# Design review of a minibinder against a Mycobacteriales EVE domain-containing protein

The target was an EVE domain-containing protein from Mycobacteriales.

Target sequence: MLTDPDTSLPELRVDQRLFICSGTSWWEALEDIRTPREQQVFQGWDVDRHYRKGDWILTYLSTRPRVFLCWEQATQDATPTGKIWVDHDTSVLFSNLIVVDHIETRTGLTISSKRWFEGTEAQTIRHELTKELGYPRSWHGLDDIAGTGDGSVLNY

Starting binder sequence: MHYELPDMDYFRRQFEKAKKNKKKRKEQLNSLSVILLQNIIFYKVALRKVEEAAAKGGEEYKEMAEKIRKAIEELKKLIDEVYEALK

Here is the predicted structure of the unmutated complex.
């Protein structure tokens, strides 16, 4: 049995919202990954500062293409300019390559920073991401990531 | 708990192909950097789990942890080369 650390997402309860965050300094993620407990990921990340303790934060990197990075639960209410405090025990770091635009196409939703979702829309996003986490991780070979298989590593 | 190591020969071939792509060099190098980053993230998470298991007395987990550490170093070396080529 292949052990994948990131094959499911925690339950999104009806009283929780899903906030979209973008990472603008992703180089620092490489440095910070070693100590995830109580760690602020990317100071100044762009997210609507109305999330409350217990809400979920879905973060993507502003790379080309945009790719999802992580699914994290807030441990404190947002502050206007402060760090984003998350629970590393419930956090999921996406090990599968998940292109934001593909999820937008499948859900019909605009998934961009400072937006948030609830109810059916949030559950739909969670559902599509869970499907991506359930696929075999063949992207170590890069054959069909973004649908190319040989000459374009991430071309859609 | 057993992890397949990254196919570094494949990534190196993709790097050489991207550097030689006259029309899409920058796009291809950026794409490769994202894939390498996600691999580094995956293996750092895997390493943490294997190290926790090794601390509980599993000698086989110590060997797996060392293999993962080496893979992460190889991935970091390659992503640095990709960033340099993007300059």
């Amino acid at each position: 049995m292949l052990t994948d650390p990131d094959t499911s997402l925690p339950e999104l309860r009806v009283d929780q919202r899903l906030f979209i965050c973008s990472g603008t300094s992703w180089w620092e993620a490489l440095e910070d990954i070693r100590t995830p407990r109580e760690q602020q990921v990317f100071q100044g990340w762009d997210v609507d500062r109305h999330y409350r303790k217990g809400d979920w934060i879905l973060t993507y990197l502003s790379t080309r293409p945009r790719v999802f990075l992580c699914w994290e639960q807030a441990t404190q209410d947002a502050t206007p300019t402060g760090k984003i405090w998350v629970d590393h025990d419930t956090s999921v770091l996406f090990s599968n390559l998940i292109v934001v635009d593909h999820i937008e196409t499948r859900t019909g939703l605009t998934i961009s920073s400072k937006r948030w979702f609830e109810g059916t829309e949030a559950q739909t996003i969670r559902h599509e991401l869970t499907k991506e986490l359930g696929y075999p991780r063949s992207w170590h070979g890069l054959d069909d990531i973004a649908g190319t298989g040989d000459g374009s590593v991430l071309n859609y | 708990m057993h992890y397949e190591l990254p196919d570094m020969d494949y990534f190196r071939r993709q790097f050489e192909k991207a550097k030689k792509n006259k029309k899409k060099r920058k796009e291809q190098l950026n794409s490769l950097s994202v894939i390498l980053l996600q691999n580094i993230i995956f293996y750092k998470v895997a390493l943490r789990k294997v190290e926790e298991a090794a601390a509980k007395g599993g000698e086989e987990y110590k060997e797996m942890a060392e293999k993962i550490r080496k893979a992460i170093e190889e991935l970091k070396k390659l992503i640095d080369e990709v960033y340099e080529a993007l300059k």

Nothing was measured in the laboratory; all structures and effects on binding were predicted by a model.

## The binder's second helix and its flanks

The I41V variant's predicted grip on the target was looser than that of the starting design, which remained the current lead. Binder Ile41, in the second helix, had rested against target Ile33, Leu69 and Leu93. With valine, the model could not place the binder reliably. Valine is one carbon smaller and probably filled this hydrophobic patch less well.

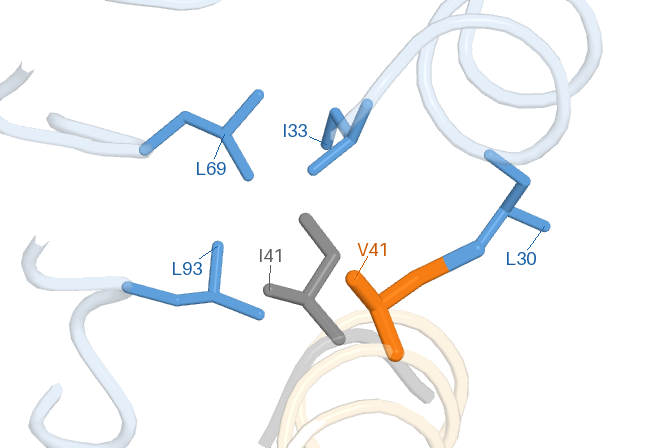
I41V among target Leu30, Ile33, Leu69 and Leu93, with the old side chain in gray, the new one in orange and target residues in blue. The close-ups each come from a single predicted structure, whose polar contacts are dashed; only those that persist from model to model count as bonds in the text.

The computed effect of L37K with K49S on binding was negative. In the second helix, binder Leu37 had lain against target Leu30, while Lys49 had no regular partner. No trustworthy complex emerged for the variant. A charge on a hydrophobic contact was a plausible cause, although the two mutations were not separated.

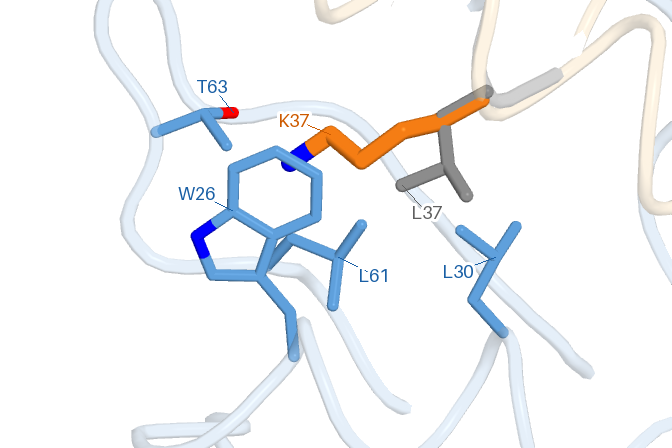
L37K, overlaid on the earlier design's pose, near target Trp26, Leu30, Leu61 and Thr63.

Introduced into the binder, Q28L and V34T gave a predicted affinity that was conserved. Binder position 28 stayed clear of the target, and Thr34 met target Thr63 and Val67 as the similarly shaped valine had. The binder shifted, bringing its Ile35 to target Leu97, its Ile41 to target Leu30 and its Lys44 into a salt bridge with target Glu31. These additions brought no net benefit, and the pair was not kept.

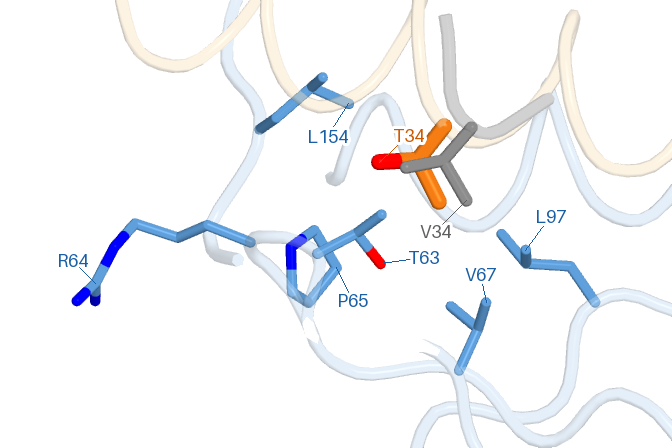
V34T beside target Thr63, Arg64, Pro65 and Val67.

The variant carrying K24T and L37R had a looser modelled grip than the current lead. Binder Lys24, in a loop, had only grazed target Asn155, whereas binder Leu37 had covered target Leu30. The variant's placement was uncertain. Both positively charged replacements for Leu37 had now fared poorly, suggesting a need for a nonpolar side chain, though each came with a second mutation.

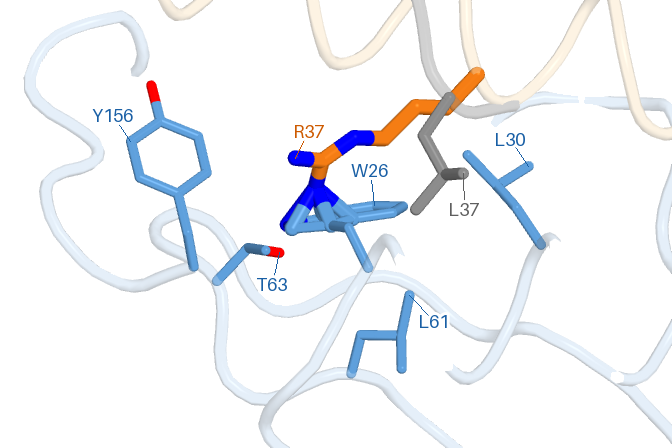
L37R near target Trp26, Leu30, Leu61 and Thr63.

The effect of I40W on predicted binding was negative. Binder Ile40, about a helical turn beyond Leu37, had also touched target Leu30. With tryptophan there, the model found no convincing arrangement of the two chains. Both residues are hydrophobic, so the bulk or shape of the indole ring was the likelier problem.

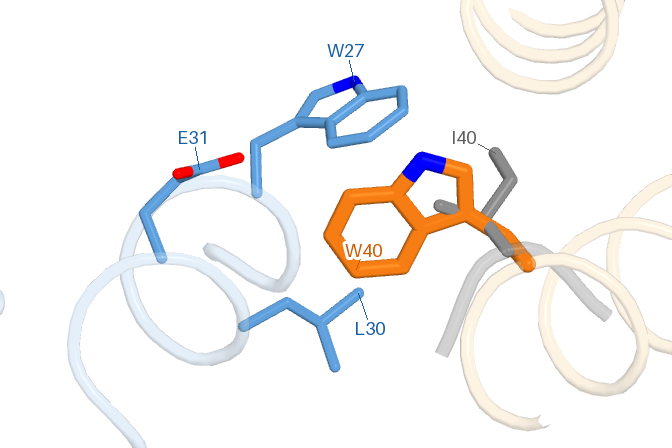
I40W beside target Trp27, Leu30 and Glu31.

Placed in the binder, Q28K left the expected affinity about the same. Gln28, early in the second helix, had no lasting contact, and the lysine merely brushed target Ala146 and Gly147. As the binder resettled, its Ile41 reached target Leu30 and its Lys44 paired with target Glu31. That salt bridge again came without an advantage, and the mutation was dropped.

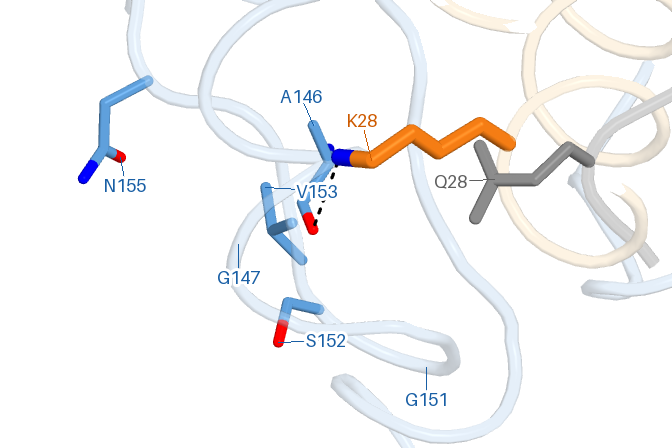
Q28K near target Ala146, Gly147, Gly151 and Ser152.

The R48Q variant's computed hold on the target was looser than before. Binder Arg48, farther along the second helix, had made no consistent contact, yet glutamine left the complex poorly defined. The contacts did not explain this result. The lost positive charge may have mattered to the helix or to longer-range attraction.

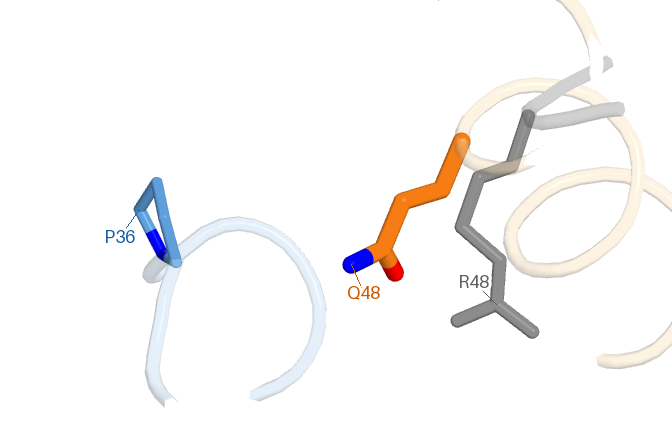
R48Q with target Pro36.

## The first helix and its neighbors on the second

The modelled effect of K17R on binding was neutral. Binder Lys17, in the first helix, had skimmed target Asp150, while arginine found no stable partner. The contact between binder Ile40 and target Leu30 also disappeared. A swap that preserved charge at the edge of the interface appeared tolerable, but it was not carried forward.

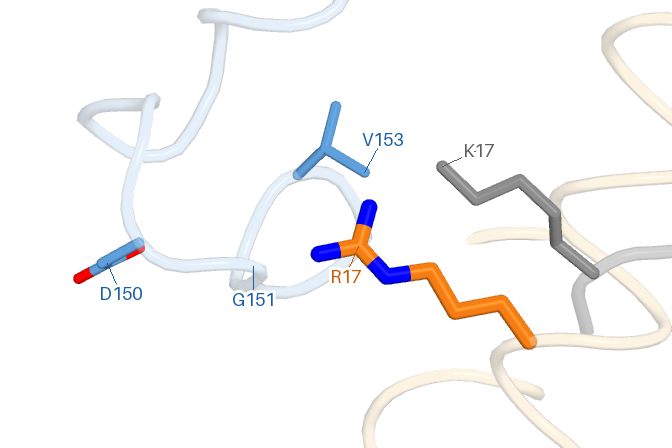
K17R near target Asp150, Gly151 and Val153.

Introduced together, Q28H and N30Y gave a predicted affinity that was compromised. Near the start of the second helix, binder Gln28 had been free of the target and Asn30 had lightly touched target Arg64. The variant could not be positioned with confidence. Because position 28 had accepted leucine and lysine, suspicion fell on the bulky tyrosine, but no variant isolated it.

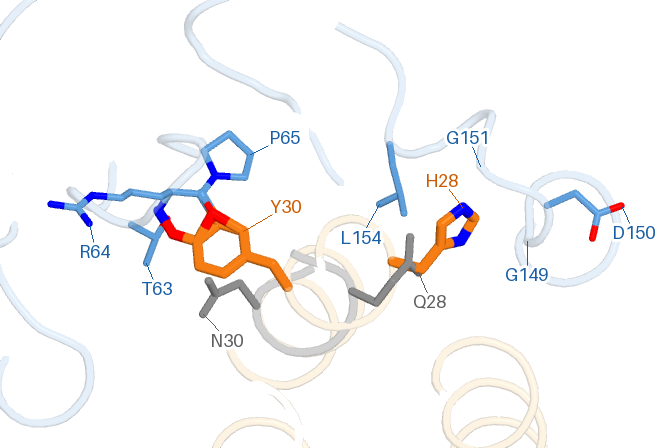
N30Y and Q28H with target Thr63, Arg64, Pro65, Asp150 and Leu154.

With F11K and F42W, the binder's predicted grip was no tighter or looser than before. Binder Phe11, in the first helix, had glanced off target Trp139 and His140, and lysine gave up those contacts. On the second helix, Phe42 had met target Ser95 and Arg137; tryptophan kept Ser95 and exchanged Arg137 for Pro5 and Trp139. The binder moved, and its Tyr10 stopped packing against target Leu142. Gains and losses may have cancelled, and the starting design stayed the current lead.

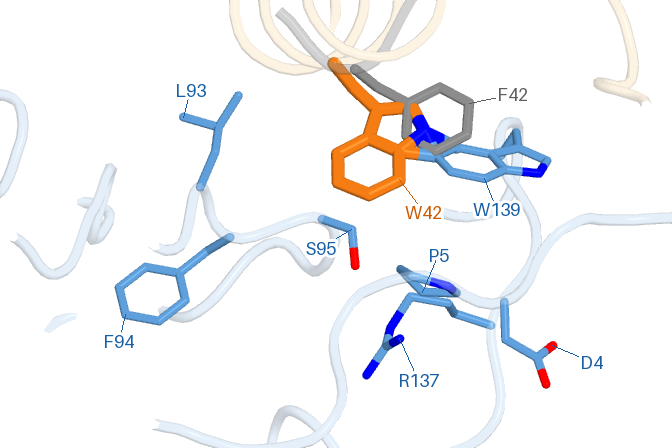
F42W among target Pro5, Ser95, Arg137 and Trp139.

## The target's Trp26 and Ile33 patches

The effect of S33G on computed binding was strongly positive, and this variant became the current lead. Binder position 33, in the second helix, only grazed target Trp26 as either serine or glycine, but the binder settled differently. Its Asn30 now lay against target Trp26 and hydrogen-bonded to it, and its Tyr10 reached target Trp139. Binder Val34, Gln38 and Ile40 lost their packing against target Thr63, Leu97 and Leu30, respectively. Glycine usually costs a helix some stability, but removing the side chain may have made room for a better fit around the target's indole ring.

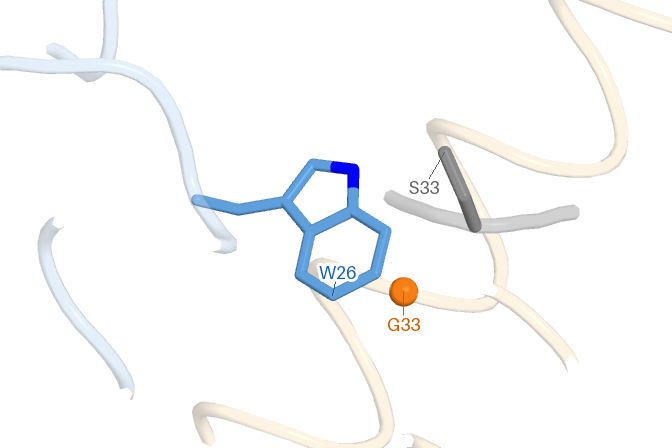
S33G beside target Trp26.

Made on this new background, the I41V variant again had a looser predicted grip and was set aside. This time the complex was interpretable, and valine touched target Ile33 and Leu93 just as isoleucine did in the current lead. With the partners unchanged, the likely difference was how completely the side chain filled the space between them.

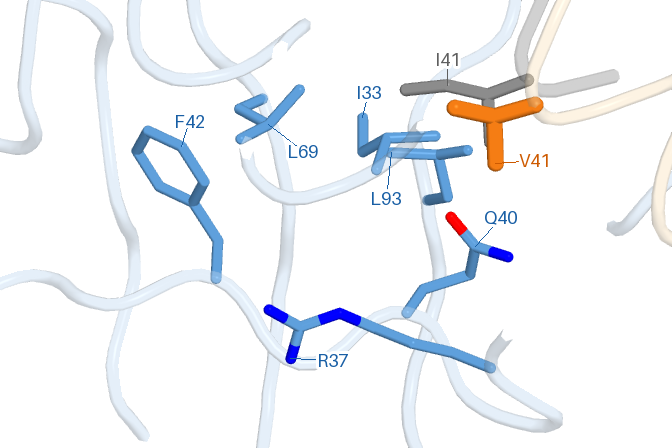
I41V among target Ile33, Phe42, Leu69 and Leu93.

The modelled effect of K24Y with L86F on binding was strongly negative. In the binder's loop, tyrosine reached target Gly151 where Lys24 had no dependable contact. In the third helix, Phe86 sat against target Trp26 and Trp27 as leucine had. Binder Tyr10 gained a hydrogen bond to target Asp143 and binder Phe42 met target Leu2, but binder Asn30 no longer packed against target Trp26. The larger ring at position 86 may have disturbed the fit around Trp26, though the loop mutation could also have been responsible.

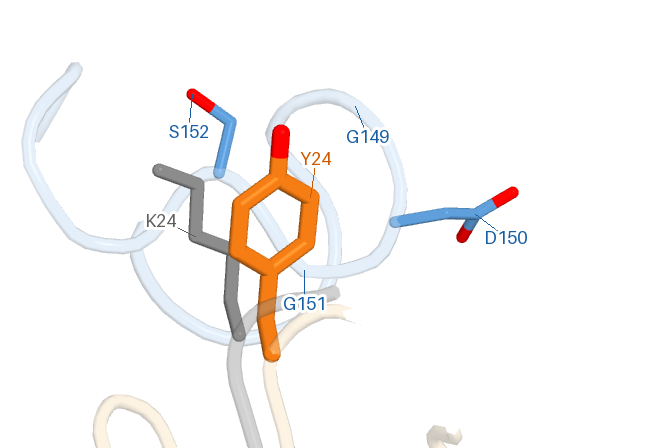
K24Y near target Gly149, Asp150, Gly151 and Ser152.

## The target loops around Leu97 and Trp139

Introduced into the binder, Q14E and Q38I gave an improved predicted affinity, and both joined S33G in the current lead. In the first helix, Glu14 kept glutamine's contact with target Leu142. In the second, Gln38 had hydrogen-bonded to the backbone of target Phe94 and Asn96 and touched Ser95; isoleucine instead nestled against target Val67, Asn96 and Leu97.

The binder also shifted, bringing its Glu4 and Pro6 onto target Trp139, with a hydrogen bond from Glu4. Its Asn30 lost packing against target Trp26 and a hydrogen bond to the backbone of target Arg64. The gain could have come from nonpolar packing, the added charge or fuller coverage of Trp139, so neither mutation could be credited alone.

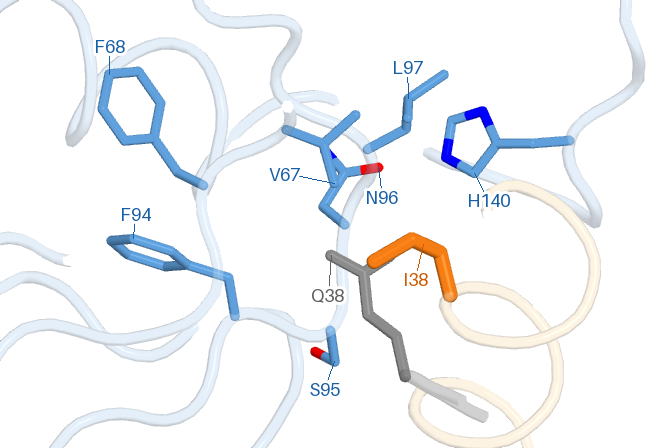
Q38I among target Val67, Phe94, Ser95, Asn96 and Leu97.

The D7T variant's computed grip was far looser than that of the current lead. Binder Asp7, in the loop before the first helix, had leaned on target Trp139, and threonine lost touch with the target. The hydrogen bond from binder Glu4 to Trp139 also vanished, as did the contact of binder Val34 with target Leu61, while binder Ile38 gained target His140. Aspartate often stabilizes the start of a helix, and here it may have held the loop in shape around Trp139.

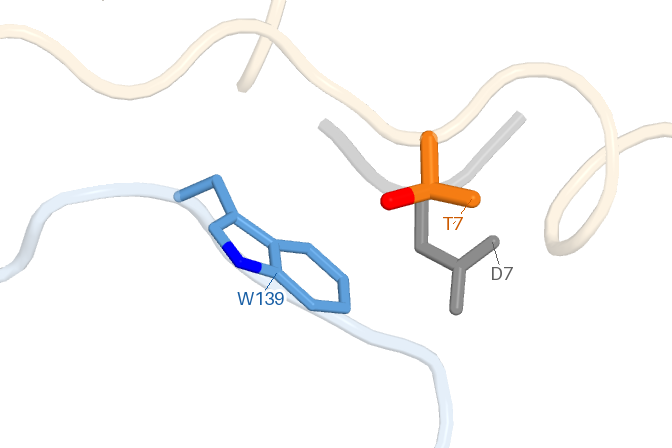
D7T beside target Trp139.

The effect of I38A on predicted binding was neutral, so Ile38 was retained. Of isoleucine's target partners, alanine kept Leu97 and lost Val67 and Asn96. Elsewhere, binder Val34 gained target Pro65 and binder Val45 gained target Asp6 and Ser95, while binder Ile41 lost Ser95. Isoleucine's bulk therefore seemed dispensable, perhaps because its neighbors compensated. This weakened the case that extra packing at position 38 had driven the earlier gain.

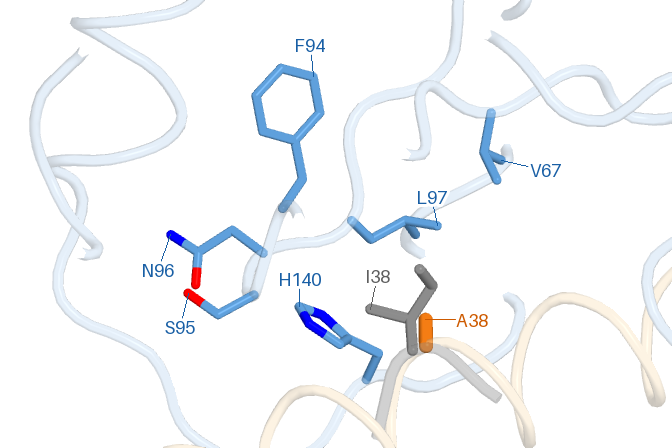
I38A among target Val67, Ser95, Asn96 and Leu97.

## The binder's third helix

Introduced into the binder, K76Y gave a modelled affinity that was improved, and the variant became the current lead. Lys76 had made no persistent contact, whereas tyrosine lay against target Leu30 and Arg34. Binder Phe42 also picked up target Ser95. An aromatic ring can cover both a leucine and the long side chain of an arginine, and removing lysine may also have eased repulsion from Arg34.

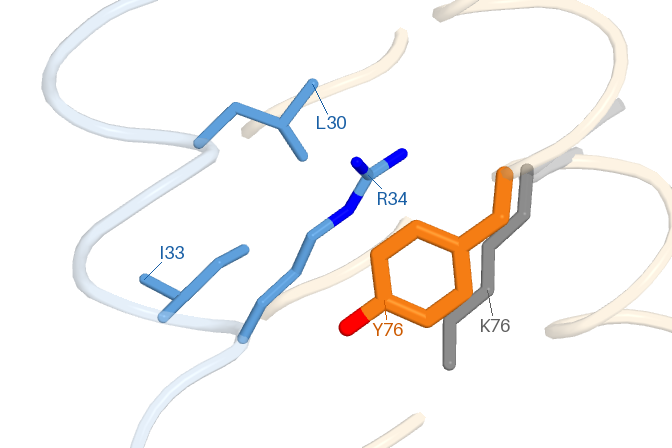
K76Y beside target Leu30, Ile33 and Arg34.

## The interface as a whole

The best design carried Q14E, S33G, Q38I and K76Y. It was predicted to bind far better than the starting design, and its interface was modelled with confidence.

Final binder sequence: MHYELPDMDYFRREFEKAKKNKKKRKEQLNSLGVILLINIIFYKVALRKVEEAAAKGGEEYKEMAEKIRKAIEELYKLIDEVYEALK

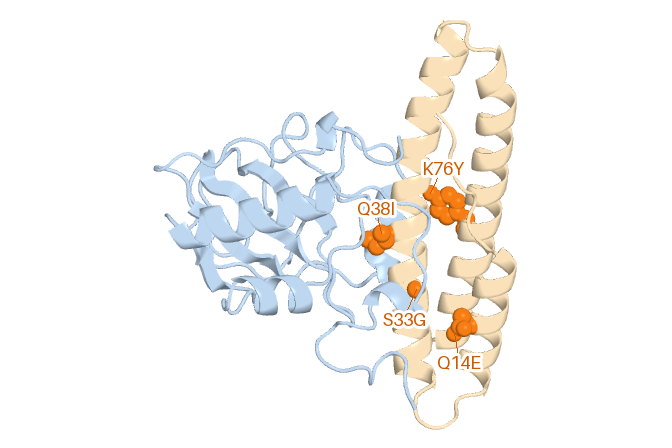
The whole final complex, with the target in pale blue, the binder in pale orange and side chains that differ from the start as orange spheres.

The predictions favored a binder whose second helix presented a closely fitted aliphatic face. In the best design, binder Leu37 met target Trp26, Ala29, Leu30, Ile33 and Leu61, and binder Ile41 met target Ile33, Leu93 and Ser95. Binder Val34, Ile35 and Ile40 extended that face. Glycine was much preferred to serine at position 33, while position 38 accepted either isoleucine or alanine.

Two target tryptophans anchored the modelled interface. Trp26 was surrounded by binder Asn30, Val34 and Leu37, together with Ile79, Val82, Tyr83 and Leu86 from the third helix. Trp139 was covered by binder Glu4, Pro6, Asp7, Tyr10, Phe11, Asn39 and Tyr43, with aspartate strongly favored over threonine at position 7. Facing target Leu30 and Arg34, the predictions preferred tyrosine to lysine at binder position 76, next to a salt bridge from binder Asp80 to Arg34.

On the evidence of single mutations, the predictions argued against shortening Ile41, enlarging Ile40 to tryptophan, replacing Asp7 with threonine or neutralizing Arg48 with glutamine. Less certainly, because these came in pairs, they disfavored a positive charge at binder position 37 and aromatic replacements at positions 24, 30 and 86.